Interviewer: The target is a Bet v I/Major latex protein domain-containing protein from Pentapetalae.

Target sequence: MGVLTITEDISSPVPASKLFKALILDGSQFKSVKHRVDLLDKEKMTYAYTMIEGDALMGILESISYEVKLEPSPTGGCIGKNISKYNTKPGIEIKEEDVKAGKEKAAALFKAVEAYLLANPDAYA

Starting binder: ERSIKIHITLKGKKAEEVIKELAKKFKVVKKGEYDHEINANLYTPEEIIQILVDIIDLAKENKLKSRGIREFA

A model of the two together, with the target as the first chain:
């Protein structure tokens, strides 16, 4: 049983509270996925969840766990961190290159959500 | 149209109390002995966030072992 942990910085011109809501609500440009919500704290803007079913598991992962924390930026947007943990099925080891496609999809989703929120200031209000 | 469903798996003597409290505000459908479901598509974004917060808070307050709170997207 292995765990690959990836930490990424977040920076966006979108206000933290709006992006926080969008990240909770918008996993949805893909087909069905099951997430278990592990922690949701609106005041600290911390959201932790675990994907337990979905194409991103590639048949070799038992789960992918995410934790995101956002803070307001002095410039009016937000900053934050995302921690991803890729938990493999027994007997399987993975490297960061093995999850590259999933990381690219997640980055594209983040950019799409960001662009949508910038174009639609009333969304998730 | 995307279907968002929240699956609630709770075990313990107080699990029924948690479900009863959730059912006061949201439509909760029993799916099995320990499993319930809320169709999030019936609710506004703010209500969906509140459902998730309520599930987490109520389970914590009642010291329940959660098997999972799940969301389809």

Designer: Every structure and binding outcome here is computed rather than measured.

Interviewer: The first candidate changes the binder's glycine 68 to valine. The glycine, in strand 3, only grazes the target's Arg36. What happens?

Designer: It is predicted to bind much more tightly and becomes the baseline. Val68 rests against the target's Val37, and their backbones hydrogen-bond. Valine favors a strand conformation more than flexible glycine does, which probably steadies this pairing.

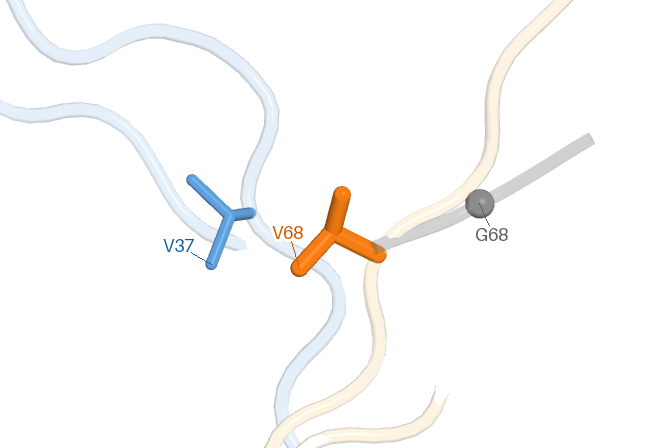
Glycine 68 to valine, with the old binder overlaid on the new pose: old residue gray, new side chain orange and target Val37 blue. The close-ups each come from a single predicted structure, whose polar contacts are dashed; the text counts only contacts that most of the models share.

Interviewer: What about isoleucine 69 to valine, next door? The isoleucine lies against the target's Lys34, Arg36 and Ile52.

Designer: Predicted binding is about the same, so the baseline stays. Valine reaches the same residues, suggesting that the extra carbon is dispensable.

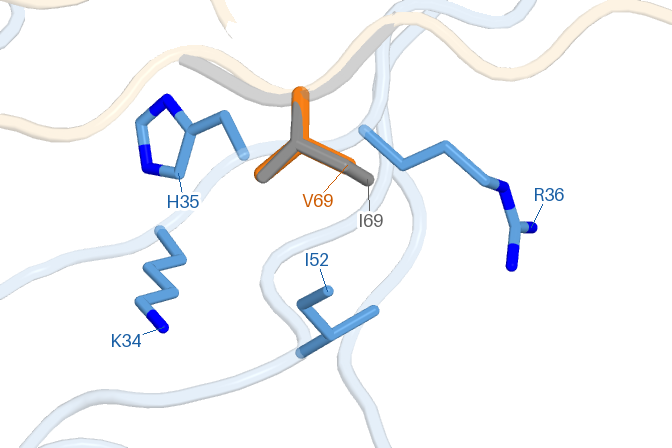
Isoleucine 69 to valine, beside target Lys34, His35, Arg36 and Ile52.

Interviewer: Take valine 53 to glutamate, isoleucine 69 to threonine and arginine 70 to glutamine together. Val53, in helix 2, touches the target's Leu40 and Lys42. Arg70 meets target Val37 and hydrogen-bonds to Tyr47 and the backbones of Ile24 and His35.

Designer: Expected binding hardly moves, and none is kept. Glu53 forms a salt bridge with target Lys42 but approaches negatively charged Asp41. Thr69 trades target Lys34 and Ile52 for His35, while Gln70 keeps the hydrogen bonds and loses Val37. Gains and losses may cancel.

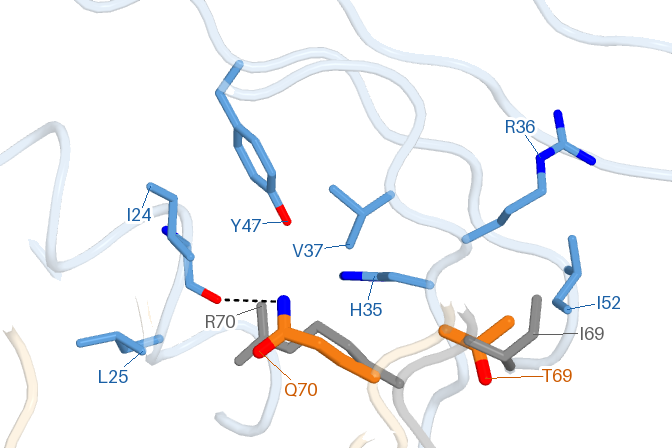
Arginine 70 to glutamine and isoleucine 69 to threonine, near target Ile24, His35, Arg36 and Tyr47.

Interviewer: And isoleucine 49 to valine with isoleucine 69 to leucine? Ile49, in helix 2, contacts the target's Lys21, Leu25 and Lys42.

Designer: This candidate is expected to be a weaker binder and is set aside. Of those partners Val49 retains only Lys42, and Leu69 loses target Lys34. Thinner packing at either position could be responsible.

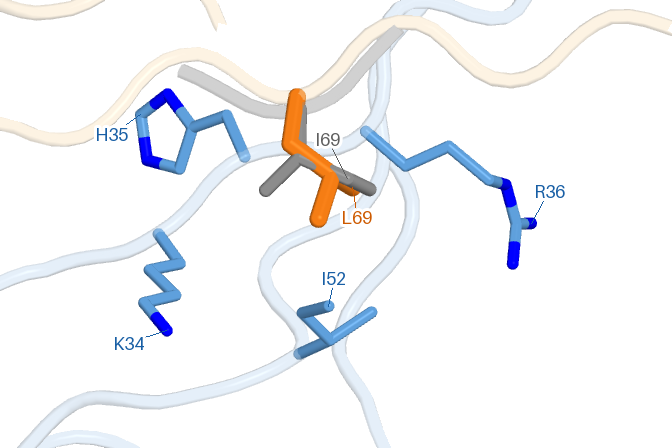
Isoleucine 69 to leucine, with target Lys34, Arg36 and Ile52.

Interviewer: How about arginine 2 to lysine with glutamate 46 to lysine? Arg2, in a loop, hydrogen-bonds to the target backbone at Ser28 and Phe30. Glu46, in helix 2, forms a salt bridge with target Lys21.

Designer: The prediction is essentially unchanged, and the baseline stands. Lys2 preserves the backbone bonds and adds target Gln29, while Lys46 gives up the salt bridge. Either that bridge matters little or other gains offset its loss.

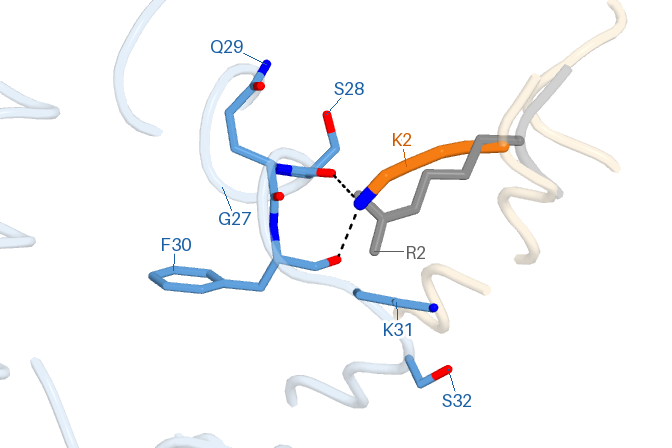
Arginine 2 to lysine, alongside target Ser28, Gln29 and Phe30.

Interviewer: Next are glutamate 46 to aspartate, facing target Lys21, and arginine 70 to lysine, facing target Ile24, His35, Val37 and Tyr47.

Designer: The pair is predicted to bind more tightly, and both edits enter the baseline. Each residue keeps its charge and its partners. Elsewhere, Ile49 gains target Ile24, and Ile56 loses target Leu40. The smaller side chains may fit better, but the contacts don't establish that or single out either edit.

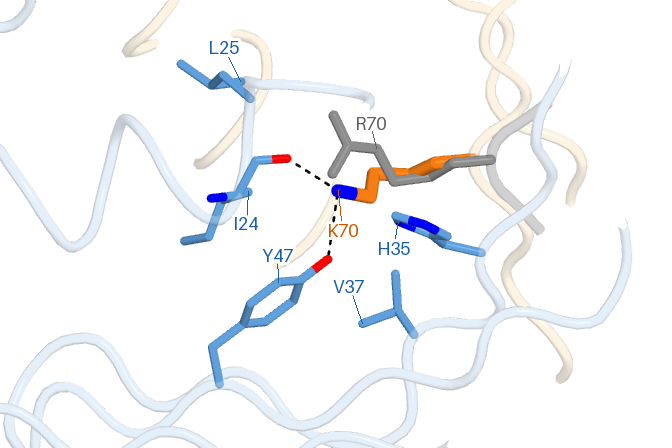
Arginine 70 to lysine, among target Ile24, His35, Val37 and Tyr47.

Interviewer: What of isoleucine 48 to glutamine, isoleucine 56 to leucine and alanine 73 to asparagine? In helix 2, Ile48 leans on target Leu25, and Ile56 skims target Val37 and Leu40. Ala73, ending strand 3, just reaches target Lys31.

Designer: This is expected to be a stronger binder, and all three edits carry forward. Gln48 still meets Leu25, Leu56 remains peripheral, and Asn73 brushes target Ser32. Such similar contacts leave the gain unexplained.

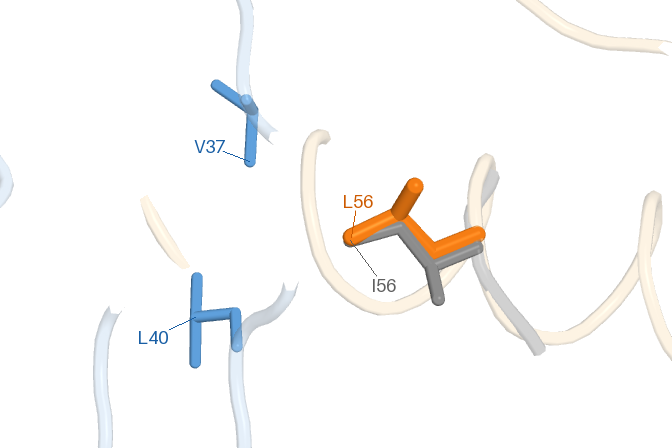
Isoleucine 56 to leucine, near target Val37 and Leu40.

Interviewer: Asp46 has the salt bridge to target Lys21. What does aspartate 46 to asparagine do?

Designer: It makes little difference to predicted binding, so aspartate stays. Asn46 hydrogen-bonds to the target's Lys21 and the backbone of Ala125. Neutral polar contacts can apparently replace the charge pair.

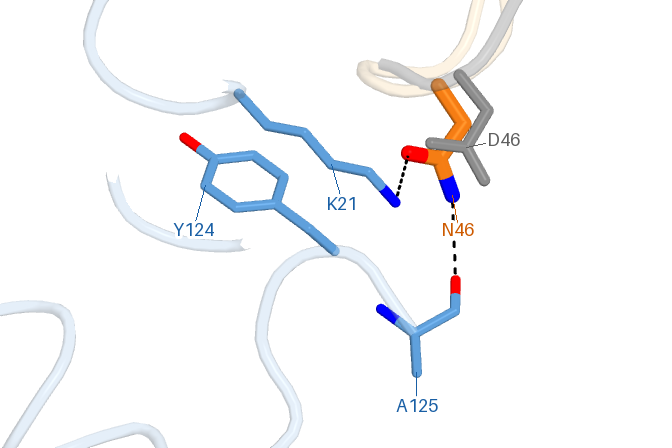
Aspartate 46 to asparagine, with target Lys21, Tyr124 and Ala125.

Interviewer: Consider isoleucine 49 to aspartate with phenylalanine 72 to asparagine. Ile49 touches the target's Lys21, Ile24 and Leu25. Phe72, in strand 3, covers target Leu25, Asp26, Gly27 and Val33.

Designer: That candidate is predicted to bind far more weakly and is dropped. Asp49 holds on to Ile24 alone. Asn72 adds hydrogen bonds to the target backbone at Ser28 and Ser32 but loses the ring's packing. Both edits remove hydrophobic cover from Leu25, a likely cost, though their shares can't be separated.

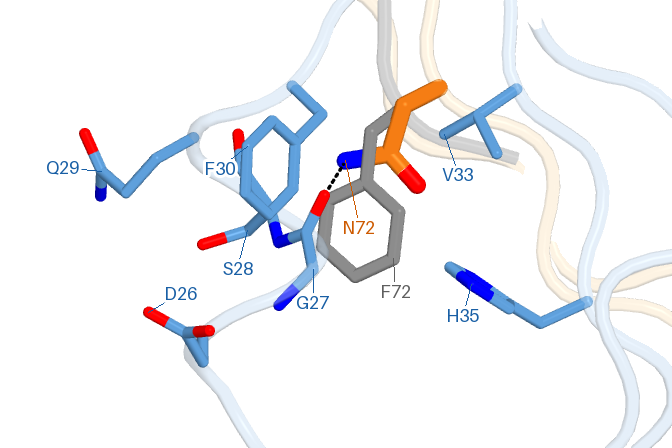
Phenylalanine 72 to asparagine, beside target Asp26, Gly27, Ser28 and Val33.

Interviewer: And valine 68 to tryptophan, where the binder's backbone pairs with target Val37?

Designer: A much weaker binder is expected, so valine remains. Tryptophan still touches Val37, but the backbone hydrogen bond disappears, as does Arg67's contact with target Arg36. The bulky ring probably disturbs the alignment of the strands.

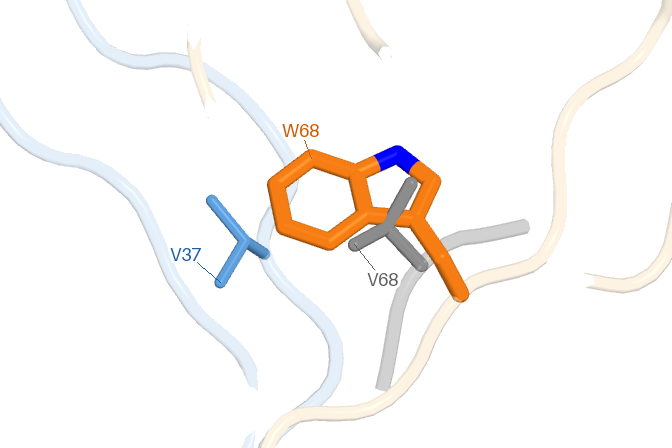
Valine 68 to tryptophan, next to target Val37.

Interviewer: Arg67, also in strand 3, lies along the target's Arg36. How does arginine 67 to methionine fare?

Designer: It is predicted to bind more weakly and isn't kept. Removing a positive charge beside another might seem helpful, and methionine still contacts Arg36, so the contacts offer no clear reason.

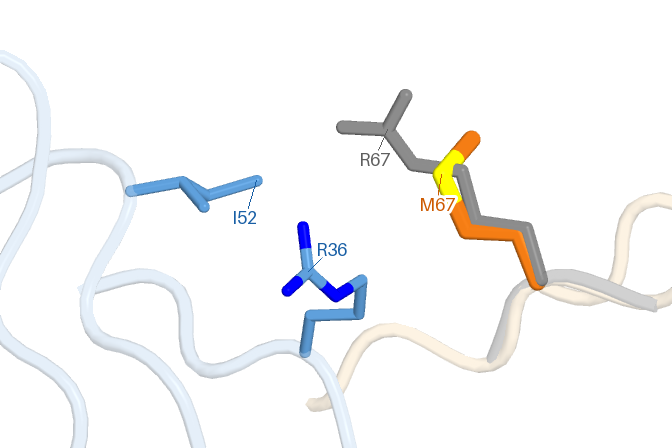
Arginine 67 to methionine, with target Arg36 and Ile52.

Interviewer: Now aspartate 46 to glutamate, arginine 67 to glutamate and lysine 70 to arginine. On the target, Asp46 meets Lys21, Arg67 meets Arg36, and Lys70 meets Ile24, His35 and Val37.

Designer: Modelled binding is level with the baseline, which stays. Glu46 bridges to target Lys21 and Lys42, Glu67 still lies against Arg36, and Arg70 makes a hydrogen bond to target Tyr47 that the current baseline lacks. In this combination, at least, position 67 needn't be arginine.

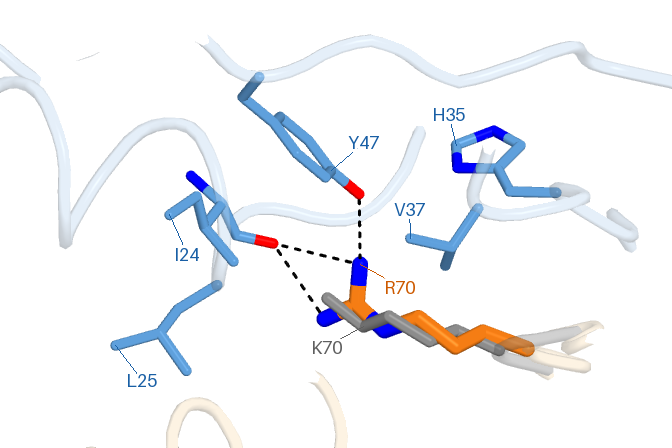
Lysine 70 to arginine within the combined candidate, near target Ile24, His35, Val37 and Tyr47.

Interviewer: What about lysine 70 to arginine alone, starting from those same contacts?

Designer: It is expected to bind about as tightly, and lysine stays. Arginine keeps the backbone bonds, adds the Tyr47 bond and shifts its packing from target Val37 to Ile24. Either long side chain seems to serve.

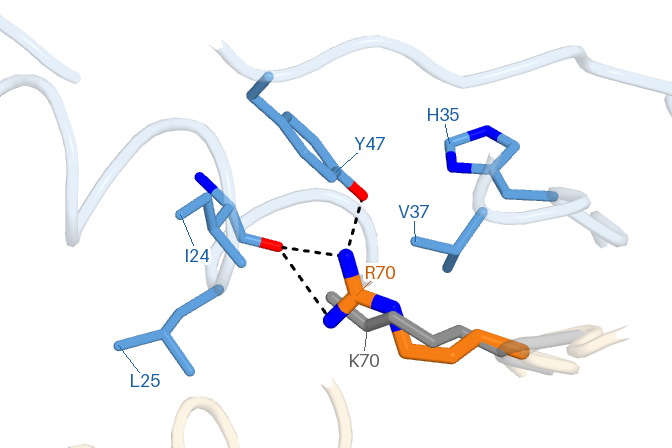
Lysine 70 to arginine alone, near target Ile24, His35, Val37 and Tyr47.

Interviewer: Then leucine 52 to proline with asparagine 73 to serine? Leu52, in helix 2, rests on target Leu40, and Asn73 has only glancing contact with target Ser32.

Designer: No real change in binding is predicted, and neither edit is adopted. Pro52 contacts target Val37 instead, Ser73 stays marginal, and the binder's Gln50 gains a hydrogen bond to target Lys42. Proline usually strains a helix, so this tolerance deserves caution.

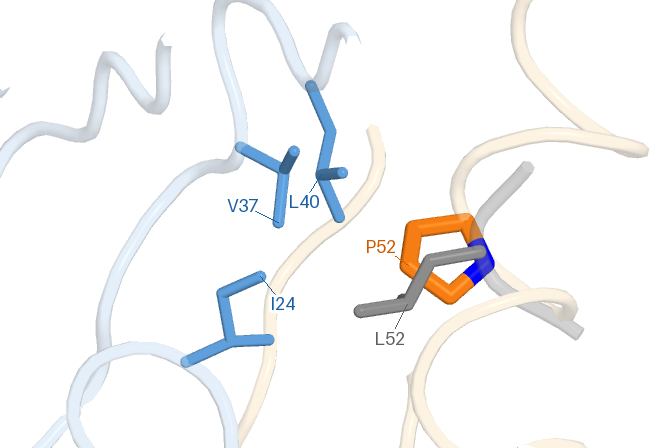
Leucine 52 to proline, with target Ile24, Val37 and Leu40.

Interviewer: How do arginine 2 to leucine and aspartate 46 to tryptophan do? Arg2 now hydrogen-bonds to the target backbone at Ser28 and Lys31, while Asp46 pairs with target Lys21.

Designer: The result is expected to be a far weaker binder and is discarded. Leu2 touches target Gly27, and Trp46 lies against Lys21, but the hydrogen bonds and salt bridge are gone. Losing these polar contacts, or adding bulk, may explain it, with neither edit isolated.

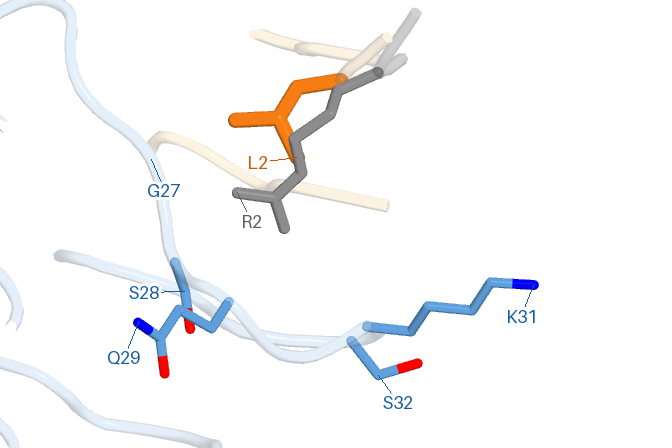
Arginine 2 to leucine, alongside target Gly27, Ser28 and Lys31.

Interviewer: And isoleucine 69 to tryptophan, against the target's Lys34, Arg36 and Ile52?

Designer: It is predicted to bind much more weakly, so isoleucine stays. Tryptophan keeps those partners, but the binder's Arg67 loses Arg36 and its Glu71 loses Lys34. Since valine is tolerated here, the likely trouble is a large ring crowding its neighbors.

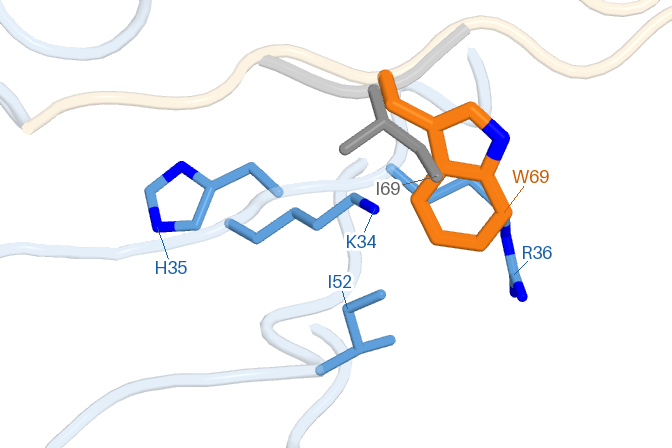
Isoleucine 69 to tryptophan, beside target Lys34, His35, Arg36 and Ile52.

Interviewer: Which candidate ranks highest overall?

Designer: The seventh, which is predicted to bind far more tightly than the start and has a confidently modelled interface. It carries glutamate 46 to aspartate, isoleucine 48 to glutamine, isoleucine 56 to leucine, glycine 68 to valine, arginine 70 to lysine and alanine 73 to asparagine.

Its sequence: ERSIKIHITLKGKKAEEVIKELAKKFKVVKKGEYDHEINANLYTPDEQIQILVDILDLAKENKLKSRVIKEFN

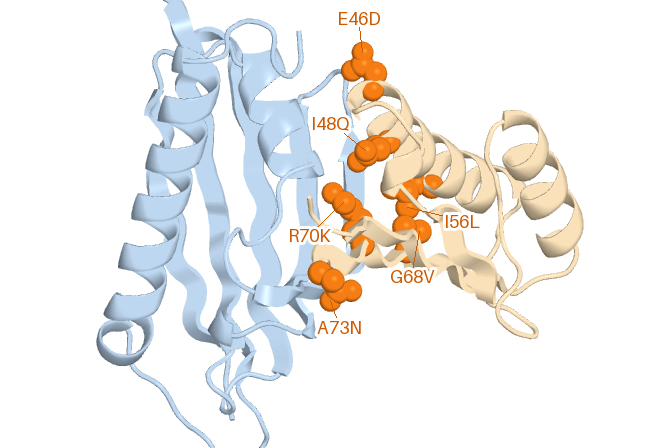
The whole final complex, with the target pale blue, the binder pale orange and side chains that differ from the start as orange spheres.

Interviewer: So what does this target want from a binder?

Designer: The predictions favor a binder strand whose backbone pairs with the target's Val33, His35 and Val37. The clearest preference is valine at binder position 68, well ahead of glycine or tryptophan. Position 69 suits isoleucine or valine, and 70 suits a long hydrogen-bond donor such as lysine or arginine. At 67, arginine is favored over methionine.

Beside that strand, they favor hydrophobic Ile49 and Phe72 over the target's Leu25, a donor at binder position 2 for the target loop around Ser28, and a polar residue at 46 near target Lys21. These preferences rest mostly on combined edits, so they are less certain. What the predictions disfavor most is tryptophan at 68 or 69, making 49 and 72 polar together, and making 2 and 46 hydrophobic together.